Design review of an antibody Fv against Immunity protein 50

The starting design is an antibody Fv, made of a heavy chain (HC) and a light chain (LC) variable domain, modelled against Immunity protein 50 of a polymorphic toxin system from Burkholderiaceae. All structures and binding effects here are computed predictions, not experimental measurements.

Target sequence: MLAKWNKFHDWYLDRLTLGPNEEPRELILGLYRGNERVDVTFEGVTCFNLEHLGLLNIVYGIKIIEEVDKNYEVVIASLNKGERLSMRKGATVAFMYSSLGAELAIEFDSLRIESV

Starting design: VH: EVQLLESGGGLVQPGGSLRLSCAASGFTFSNYAMSWVRQAPGKGLEWVSSISHSGGTIYYADSVKGRFTISRDNSKNTLYLQMNSLRAEDTAVYYCARGGSYESRYNLGLQVWGQGTTVTVSS VL: QAVLTQPASLSASPGASASLTCTLRSGLVVEYIAIYWYQQKPGSPPQYLLRYFSETNKQQGSGVPSRFSGSKDASANAGILLISGLQSEDEADYYCMILRTGKWVFGGGTKLTVL

Predicted complex (target, then binder):
């Protein structure tokens, strides 16, 4: 059911949109696979850190990060490198794992997916 | 031991003003975000406004933006709601609620509530 | 086009289970959203019941019986509050809540009647 996009496994990232430059903030990932395109919008962003952005970016998956995950401390450490302008906490943390290129740690309130 | 006590409600005419207070005790007030939530008679819960632990981040419901001002005085362990240009639809019980701790990994929601104070806007 | 939709009422027998749904607006993804649940009895403030994100990321409110639990139905894009072993004192209004863009959003509430 979220299986409709298979957590975006093997989707390509070719767009990143940040804004507005005021709270509440959003980060939009433009993802495609074949002839299918979606915008994944992280709403109410309070902090993120993006590393390894390349000319070609292939998503392995977008996962919520939980304390039981073996990579939890590494992901939180990555998130903590990010700028914090908000004095509040977001509701949750996600990590975009990549087969190639960009990896993202992000703290946010909610996620919206729209077919383009 | 954790307590929130609202005060300042009453009867006011449309266009009038009221200032609500919420006295906090039994916890480190300056570590927590705070919210106001209201409930009109016979209706559901409606979030009104939130303020971060330091006062540096503030949000309002669209229905009150521009008329209500949330504030806090961490030295007095007190949350405030200044309500101006009151309308009949602002008639409700107003609850003070403790939000998430700044020290928590992420927002744990509104876990402690006061008993509420009643605002009636009527001519 | 409400952000959260709850049925207005639900009835169930003592000892049975009740499943209260909280459906998110199209586009929002329930798997990526923490769902908070509240109980309110007449004349009283709301009481925090629990926060549910996943089986490994959940929190029960202090003093809330274990017969209250959360879950999600991803195919319905909904959070679920399950109340098992229903007792007469469970008759109340139940609200779901989420955080969206820094703002708390409540569902319309479900009146649970235990008959």
């Amino acid at each position: 059911m979220l299986a409709k996009w298979n957590k975006f496994h093997d989707w390509y990232l070719d767009r990143l949109t940040l804004g507005p430059n005021e709270e509440p903030r959003e980060l939009i990932l433009g993802l495609y696979r074949g002839n299918e395109r979606v915008d994944v919008t992280f709403e109410g962003v309070t902090c993120f850190n993006l590393e390894h952005l390349g000319l070609l970016n292939i998503v392995y998956g977008i996962k919520i990060i939980e304390e039981v995950d073996k990579n939890y401390e590494v992901v939180i450490a990555s998130l903590n490198k990010g700028e914090r302008l908000s004095m509040r906490k977001g509701a949750t943390v996600a990590f975009m794992y990549s087969s190639l290129g960009a990896e993202l740690a992000i703290e946010f309130d909610s996620l919206r997916i729209e077919s383009v | 031991e954790v307590q929130l006590l609202e005060s300042g409600g009453g009867l006011v005419q449309p266009g009038g003003s009221l200032r609500l207070s919420c006295a906090a005790s039994g916890f480190t007030f300056s570590n927590y975000a705070m919210s106001w939530v209201r409930q009109a008679p016979g209706k559901g819960l409606e979030w009104v406004s939130s303020i971060s632990h330091s006062g540096g981040t503030i949000y309002y419901a669209d229905s009150v933006k521009g008329r209500f001002t949330i504030s806090r005085d961490n030295s007095k362990n007190t949350l405030y709601l200044q309500m101006n240009s009151l309308r009949a639809e602002d008639t409700a019980v107003y609850y003070c609620a403790r939000g998430g701790s700044y020290e928590s990994r992420y927002n744990l929601g509104l876990q402690v509530w006061g008993q509420g104070t009643t605002v009636t806007v009527s001519s | 086009q409400a952000v959260l939709t709850q049925p207005a009422s639900l009835s169930a027998s003592p000892g049975a289970s009740a499943s209260l749904t909280c459906t998110l607006r199209s586009g929002l993804v329930v798997e990526y959203i923490a769902i908070y649940w509240y109980q309110q009895k007449p004349g009283s403030p709301p009481q925090y019941l629990l926060r549910y994100f996943s089986e490994t990321n959940k929190q029960q409110g202090s003093g809330v019986p274990s017969r209250f639990s959360g879950s999600k139905d991803a195919s319905a894009n909904a959070g679920i509050l399950l109340i098992s072993g229903l007792q007469s004192e469970d008759e109340a209004d139940y609200y779901c809540m989420i955080l969206r863009t820094g703002k708390w959003v409540f569902g319309g509430g479900t009146k649970l009647t235990v008959l």

Numbering is sequential along each chain and follows no antibody scheme. Binder residues are marked HC or LC.

The light chain lies against the target's strands. In CDR-L1, LC Gly27 and LC Val29 pair their backbones with target Ile113 and Leu111, while LC Tyr32 sits among target Leu2, Ile62, Ile64 and Leu111. CDR-L2 meets target Ile64 and Glu66, and CDR-L3 reaches target Glu43, Ala91 and Asp109. The heavy chain holds the target loop from Met87 to Gly90 through CDR-H2 and CDR-H3. Each step mutates the best design so far and is compared with it.

Against the starting design, LC Leu99Asn likely loses on binding by a wide margin. The leucine, in CDR-L3, rests against target Ala91 and Asp109. With asparagine, the Fv cannot be placed reliably, so there are no new contacts to read. The side chains are similar in size, which suggests that polarity is the problem. Leucine stays.

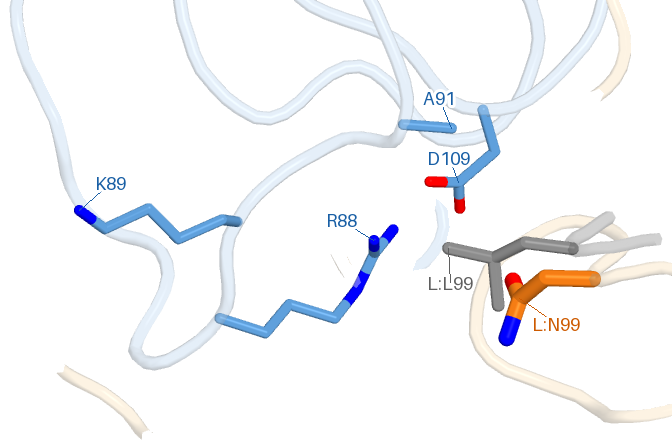
LC Leu99Asn, with the old side chain in gray, the new one in orange, and target Arg88, Lys89, Ala91 and Asp109 in blue. Throughout, dashed lines are the polar contacts of just the one model drawn; the description keeps to bonds found in a majority of the models.

LC Ala34Pro is a predicted gain for binding. The alanine, in CDR-L1, has no consistent contact with the target, whereas proline reaches target Ala91. Elsewhere, LC Leu99 gains a backbone hydrogen bond to target Ser110, LC Val29 meets target Arg112, and HC Tyr59 meets target Pro24. Proline adds nonpolar surface and restricts the backbone, and either effect may help seat the loop. The mutation is carried forward.

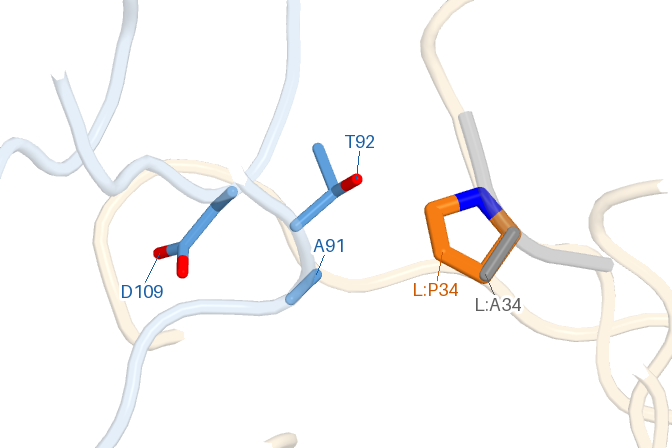
LC Ala34Pro beside target Ala91, Thr92 and Asp109.

Computed scoring of HC Ser52Phe places it about level with the best design so far. This CDR-H2 position trades contact with target Met87 for contact with Arg88. HC His53 and HC Tyr102 now touch Met87, but HC Thr57 loses its hydrogen bond to that residue's backbone. The gains and losses appear to cancel, and serine is retained.

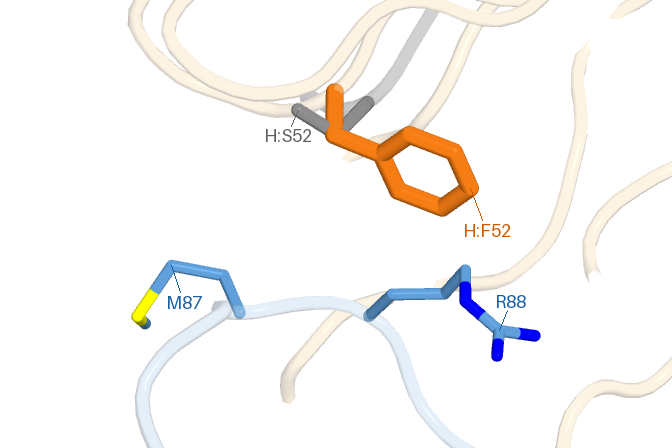
HC Ser52Phe with target Met87 and Arg88.

The LC Leu99Ala variant shows poorer predicted binding. Alanine still touches target Asp109 but no longer reaches Ala91, and the backbone hydrogen bond to target Ser110 disappears, as does the one from LC Thr101 to Asp109. A nonpolar side chain thus seems insufficient unless it also has the bulk to fill the space and support CDR-L3. The mutation is dropped.

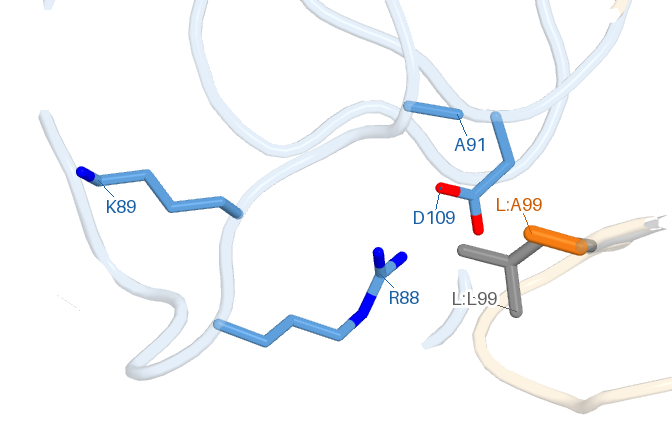
LC Leu99Ala near target Arg88, Lys89, Ala91 and Asp109.

Against the best design so far, LC Val29Glu with LC Leu99Arg likely loses heavily on binding. The valine lies along target Leu111, Arg112 and Ile113, and the leucine against target Ala91 and Asp109. The double mutant yields no dependable model of the complex. Both mutations put a charge where a nonpolar side chain was packed, which is usually costly, but this step cannot apportion the loss. Neither is kept.

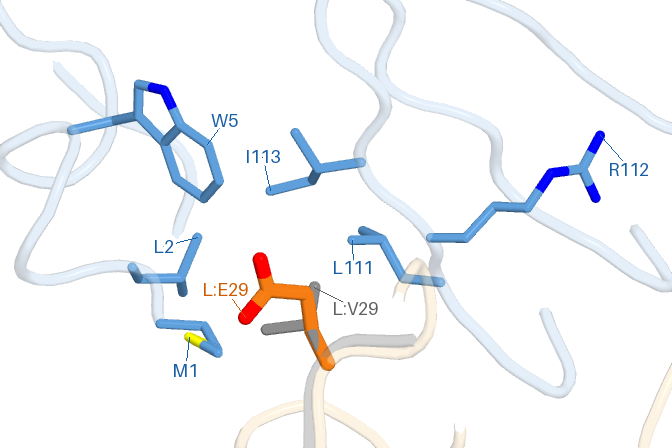
LC Val29Glu, overlaid on the earlier design's pose, with target Leu2, Trp5, Leu111, Arg112 and Ile113.

HC Ser104Asn is predicted to be roughly binding-neutral. This CDR-H3 residue hydrogen bonds to target Lys89 through its backbone, and asparagine does the same. A contact made by the main chain probably explains why the side chain matters so little in this exchange. Serine remains.

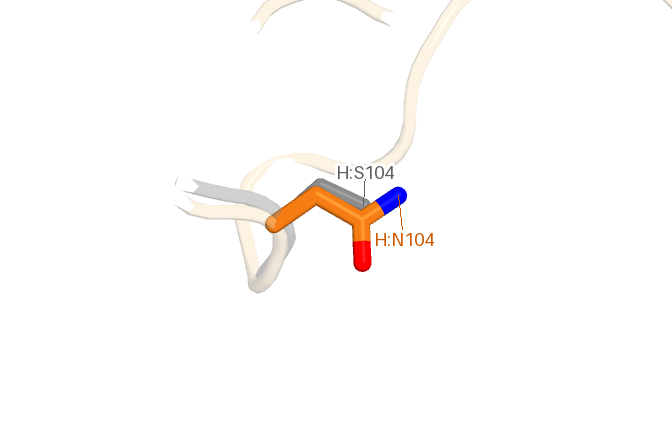
HC Ser104Asn, with no target residue close enough to be drawn.

Computed scoring of HC Asn107Tyr places it below the best design so far. The asparagine, also in CDR-H3, pairs its backbone with that of target Gly90. Tyrosine loses this bond and only grazes target Lys89 and Gly90, while HC Arg105 comes close to the similarly charged Lys89. The larger residue may unsettle the loop in this version of the Fv, and it is not adopted.

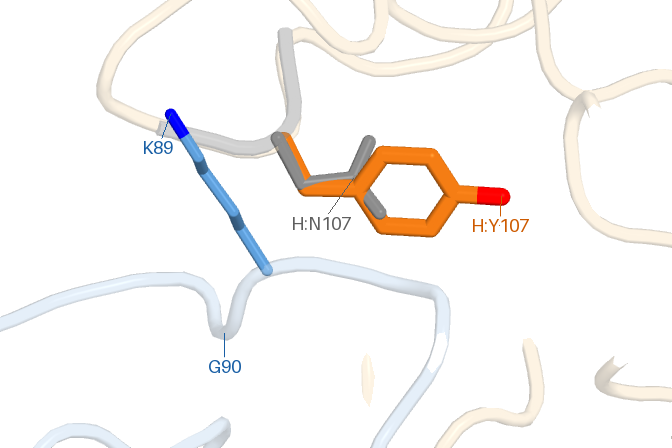
HC Asn107Tyr next to target Lys89 and Gly90.

The LC Tyr32Phe variant shows better predicted binding. Removing the hydroxyl gives up a hydrogen bond to the backbone of target Ile62, yet the ring keeps its contacts with target Leu2, Ile62, Ile64 and Leu111 and adds Phe108. In so hydrophobic a pocket, the hydrogen bond may not repay the cost of taking the hydroxyl out of water. Phenylalanine is carried forward.

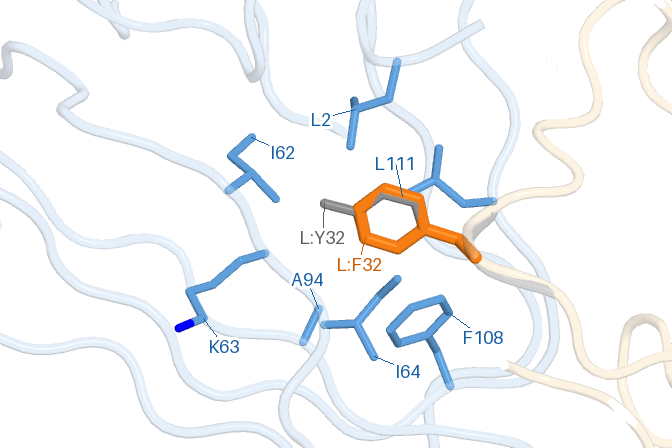
LC Tyr32Phe among target Leu2, Ile62, Ile64, Ala94, Phe108 and Leu111.

Against the best design so far, LC Leu99Arg on its own likely binds far less well. Arginine forms a salt bridge with target Asp109, but it gives up the contact with target Ala91 and presses against the positively charged target Arg88. LC Thr101 also loses its backbone hydrogen bond to Asp109. The nearby acid makes a cation look attractive, but repulsion and lost packing apparently outweigh the new ion pair. Leucine stays.

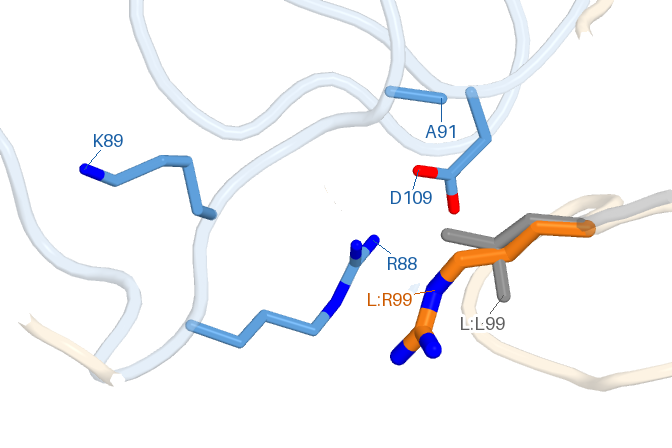
LC Leu99Arg with target Arg88, Lys89, Ala91 and Asp109.

HC Ser52Phe together with LC Ser54His is about neutral for predicted binding. The phenylalanine again shifts contact from target Met87 to Arg88, and HC Thr57 moves its hydrogen bond from the Met87 backbone to target Ser86. In CDR-L2, histidine replaces a hydrogen bond to target Glu66 with packing against Ile64 and Glu66. Both sites seem to exchange contacts without a net benefit, and neither mutation is kept.

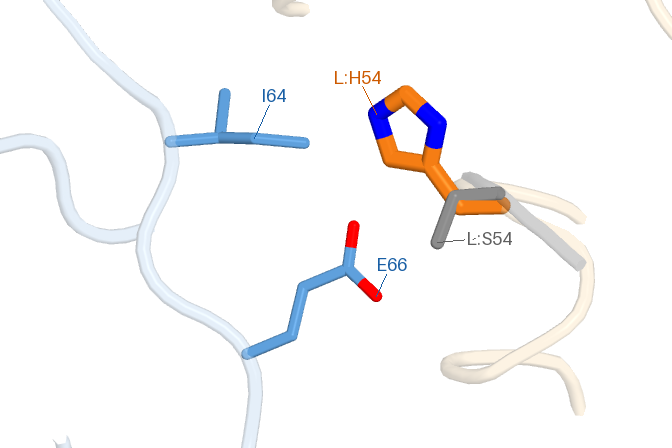
LC Ser54His beside target Ile64 and Glu66.

Computed scoring of HC Thr57Asn with LC Thr101Ser places the pair above the best design so far. In CDR-H2, asparagine keeps the hydrogen bond to the backbone of target Met87, adds one to Ser86, and leans on Met87 in place of Arg88. In CDR-L3, serine preserves the contact with target Pro24 and the backbone bond to Asp109 but no longer touches Glu43. The added hydrogen bond is a plausible cause, though neither mutation is tested alone. Both are carried forward.

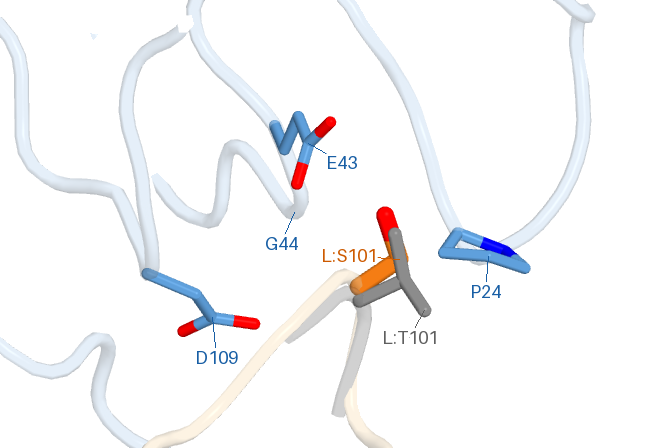
LC Thr101Ser near target Pro24, Glu43, Gly44 and Asp109.

The LC Phe32Asp variant shows far poorer predicted binding. By this stage the ring is surrounded by target Leu2, Ile62, Lys63, Ile64, Ala94, Phe108 and Leu111. With aspartate, no trustworthy binding arrangement emerges. A short, charged side chain would presumably leave much of this pocket empty while burying a carboxylate among hydrocarbons. Phenylalanine is retained.

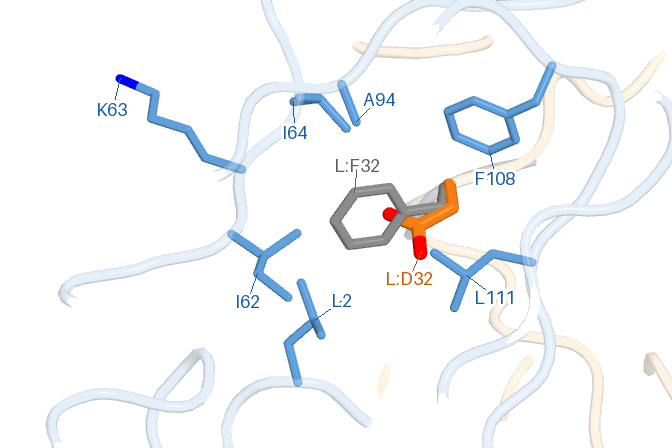
LC Phe32Asp, overlaid on the earlier design's pose, with target Leu2, Ile62, Ile64, Phe108 and Leu111.

Against the best design so far, LC Arg100Leu likely loses a great deal of binding. The arginine, in CDR-L3, forms a salt bridge with target Glu43, although it also lies near target Arg112. Leucine removes both the attraction and the repulsion, and makes only glancing contact with target Glu43 and Ser110. Heavy chain hydrogen bonds to target Ser86 and Lys89 are lost too. The salt bridge appears to be worth much more than the neighbouring positive charge costs, and arginine stays.

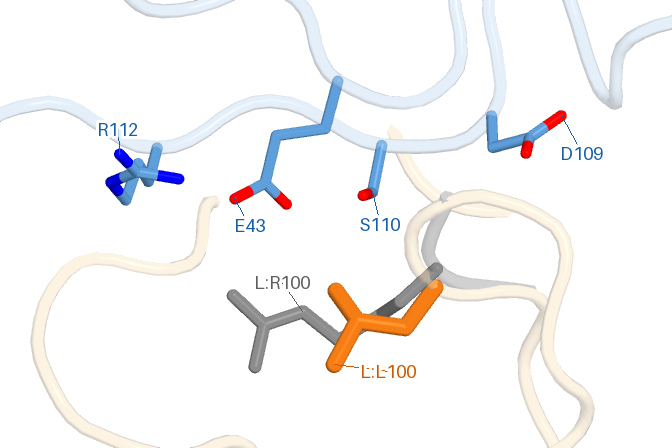
LC Arg100Leu with target Glu43, Asp109, Ser110 and Arg112.

LC Val29Trp is a large predicted loss for binding. Valine pairs its backbone with target Leu111 and fits against Leu111, Arg112 and Ile113, whereas the tryptophan variant has no well-defined position on the target. Tryptophan is also hydrophobic, so the likely difficulty is its bulk, which could keep the backbones apart. Valine remains.

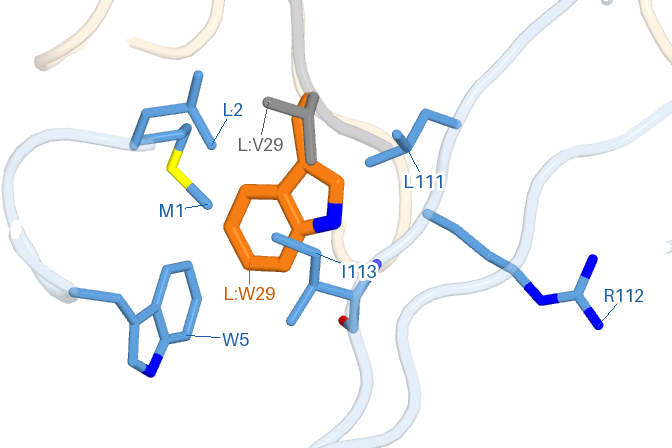
LC Val29Trp, overlaid on the earlier design's pose, with target Met1, Leu2, Trp5, Leu111 and Ile113.

Computed scoring of HC Asn107Tyr, now in the updated Fv, places it about level with the best design so far. This time tyrosine preserves the backbone pairing with target Gly90, though the asparagine's hydrogen bond to the backbone of target Lys89 is lost. The same mutation earlier broke the Gly90 pairing and fared worse, which suggests that the backbone bond matters more than the side chain. Asparagine is kept.

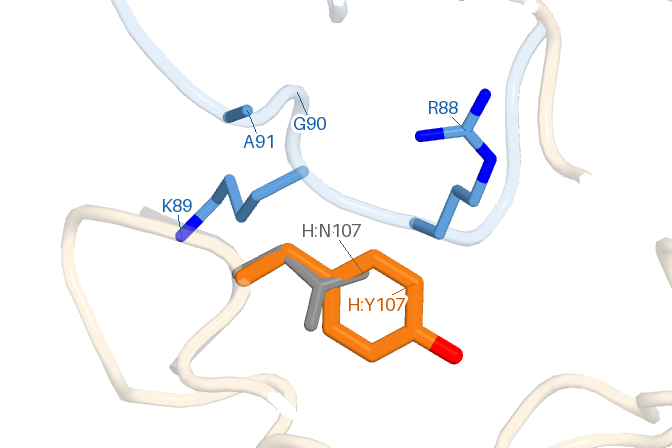
HC Asn107Tyr alongside target Arg88, Lys89, Gly90 and Ala91.

The LC Phe53Leu variant shows better predicted binding. The phenylalanine, in CDR-L2, touches target Ile64 and Thr92, while leucine touches only Ile64. The contacts do not explain the improvement. The mutation is carried forward.

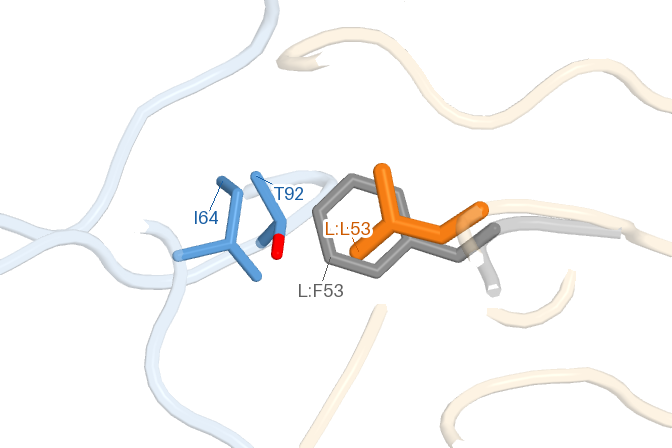
LC Phe53Leu beside target Ile64 and Thr92.

The best design of the series combines HC Thr57Asn with LC Tyr32Phe, LC Ala34Pro, LC Phe53Leu and LC Thr101Ser. It ranks far above the start in predicted binding, and its interface is modelled with confidence.

Final design: VH: EVQLLESGGGLVQPGGSLRLSCAASGFTFSNYAMSWVRQAPGKGLEWVSSISHSGGNIYYADSVKGRFTISRDNSKNTLYLQMNSLRAEDTAVYYCARGGSYESRYNLGLQVWGQGTTVTVSS VL: QAVLTQPASLSASPGASASLTCTLRSGLVVEFIPIYWYQQKPGSPPQYLLRYLSETNKQQGSGVPSRFSGSKDASANAGILLISGLQSEDEADYYCMILRSGKWVFGGGTKLTVL

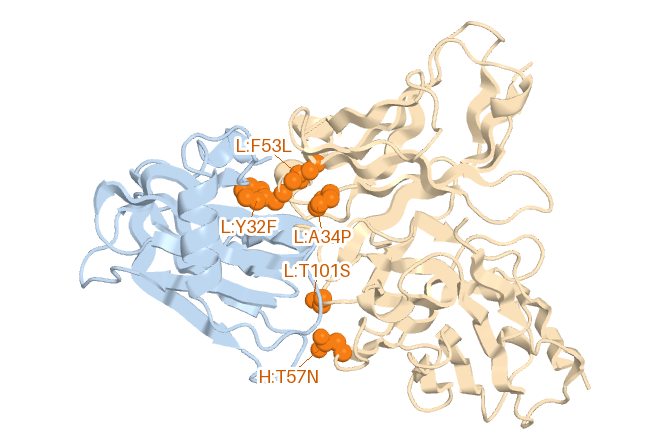
The whole final complex, with the target in pale blue, the binder in pale orange, and the side chains that differ from the start as orange spheres.

The predictions favor a binder anchored by CDR-L1 and CDR-L3. At LC position 32, phenylalanine suits the hydrophobic pocket around target Ile62, Phe108 and Leu111 better than tyrosine. LC position 29 favors a compact valine against the target strand at Leu111, LC position 99 favors leucine against target Ala91, and LC position 100 favors arginine paired with target Glu43. Proline at LC position 34 and leucine at LC position 53 each help, as do HC Asn57 and LC Ser101 taken together. HC positions 52 and 104 and LC position 54 tolerate the replacements tried without benefiting from them.

The predictions argue against aspartate in the hydrophobic pocket, a bulky ring at LC position 29, a small, polar or charged residue at LC position 99, and loss of the salt bridge to target Glu43. They also favor side chains that leave the backbone hydrogen bonds to target Gly90, Asp109 and Leu111 intact.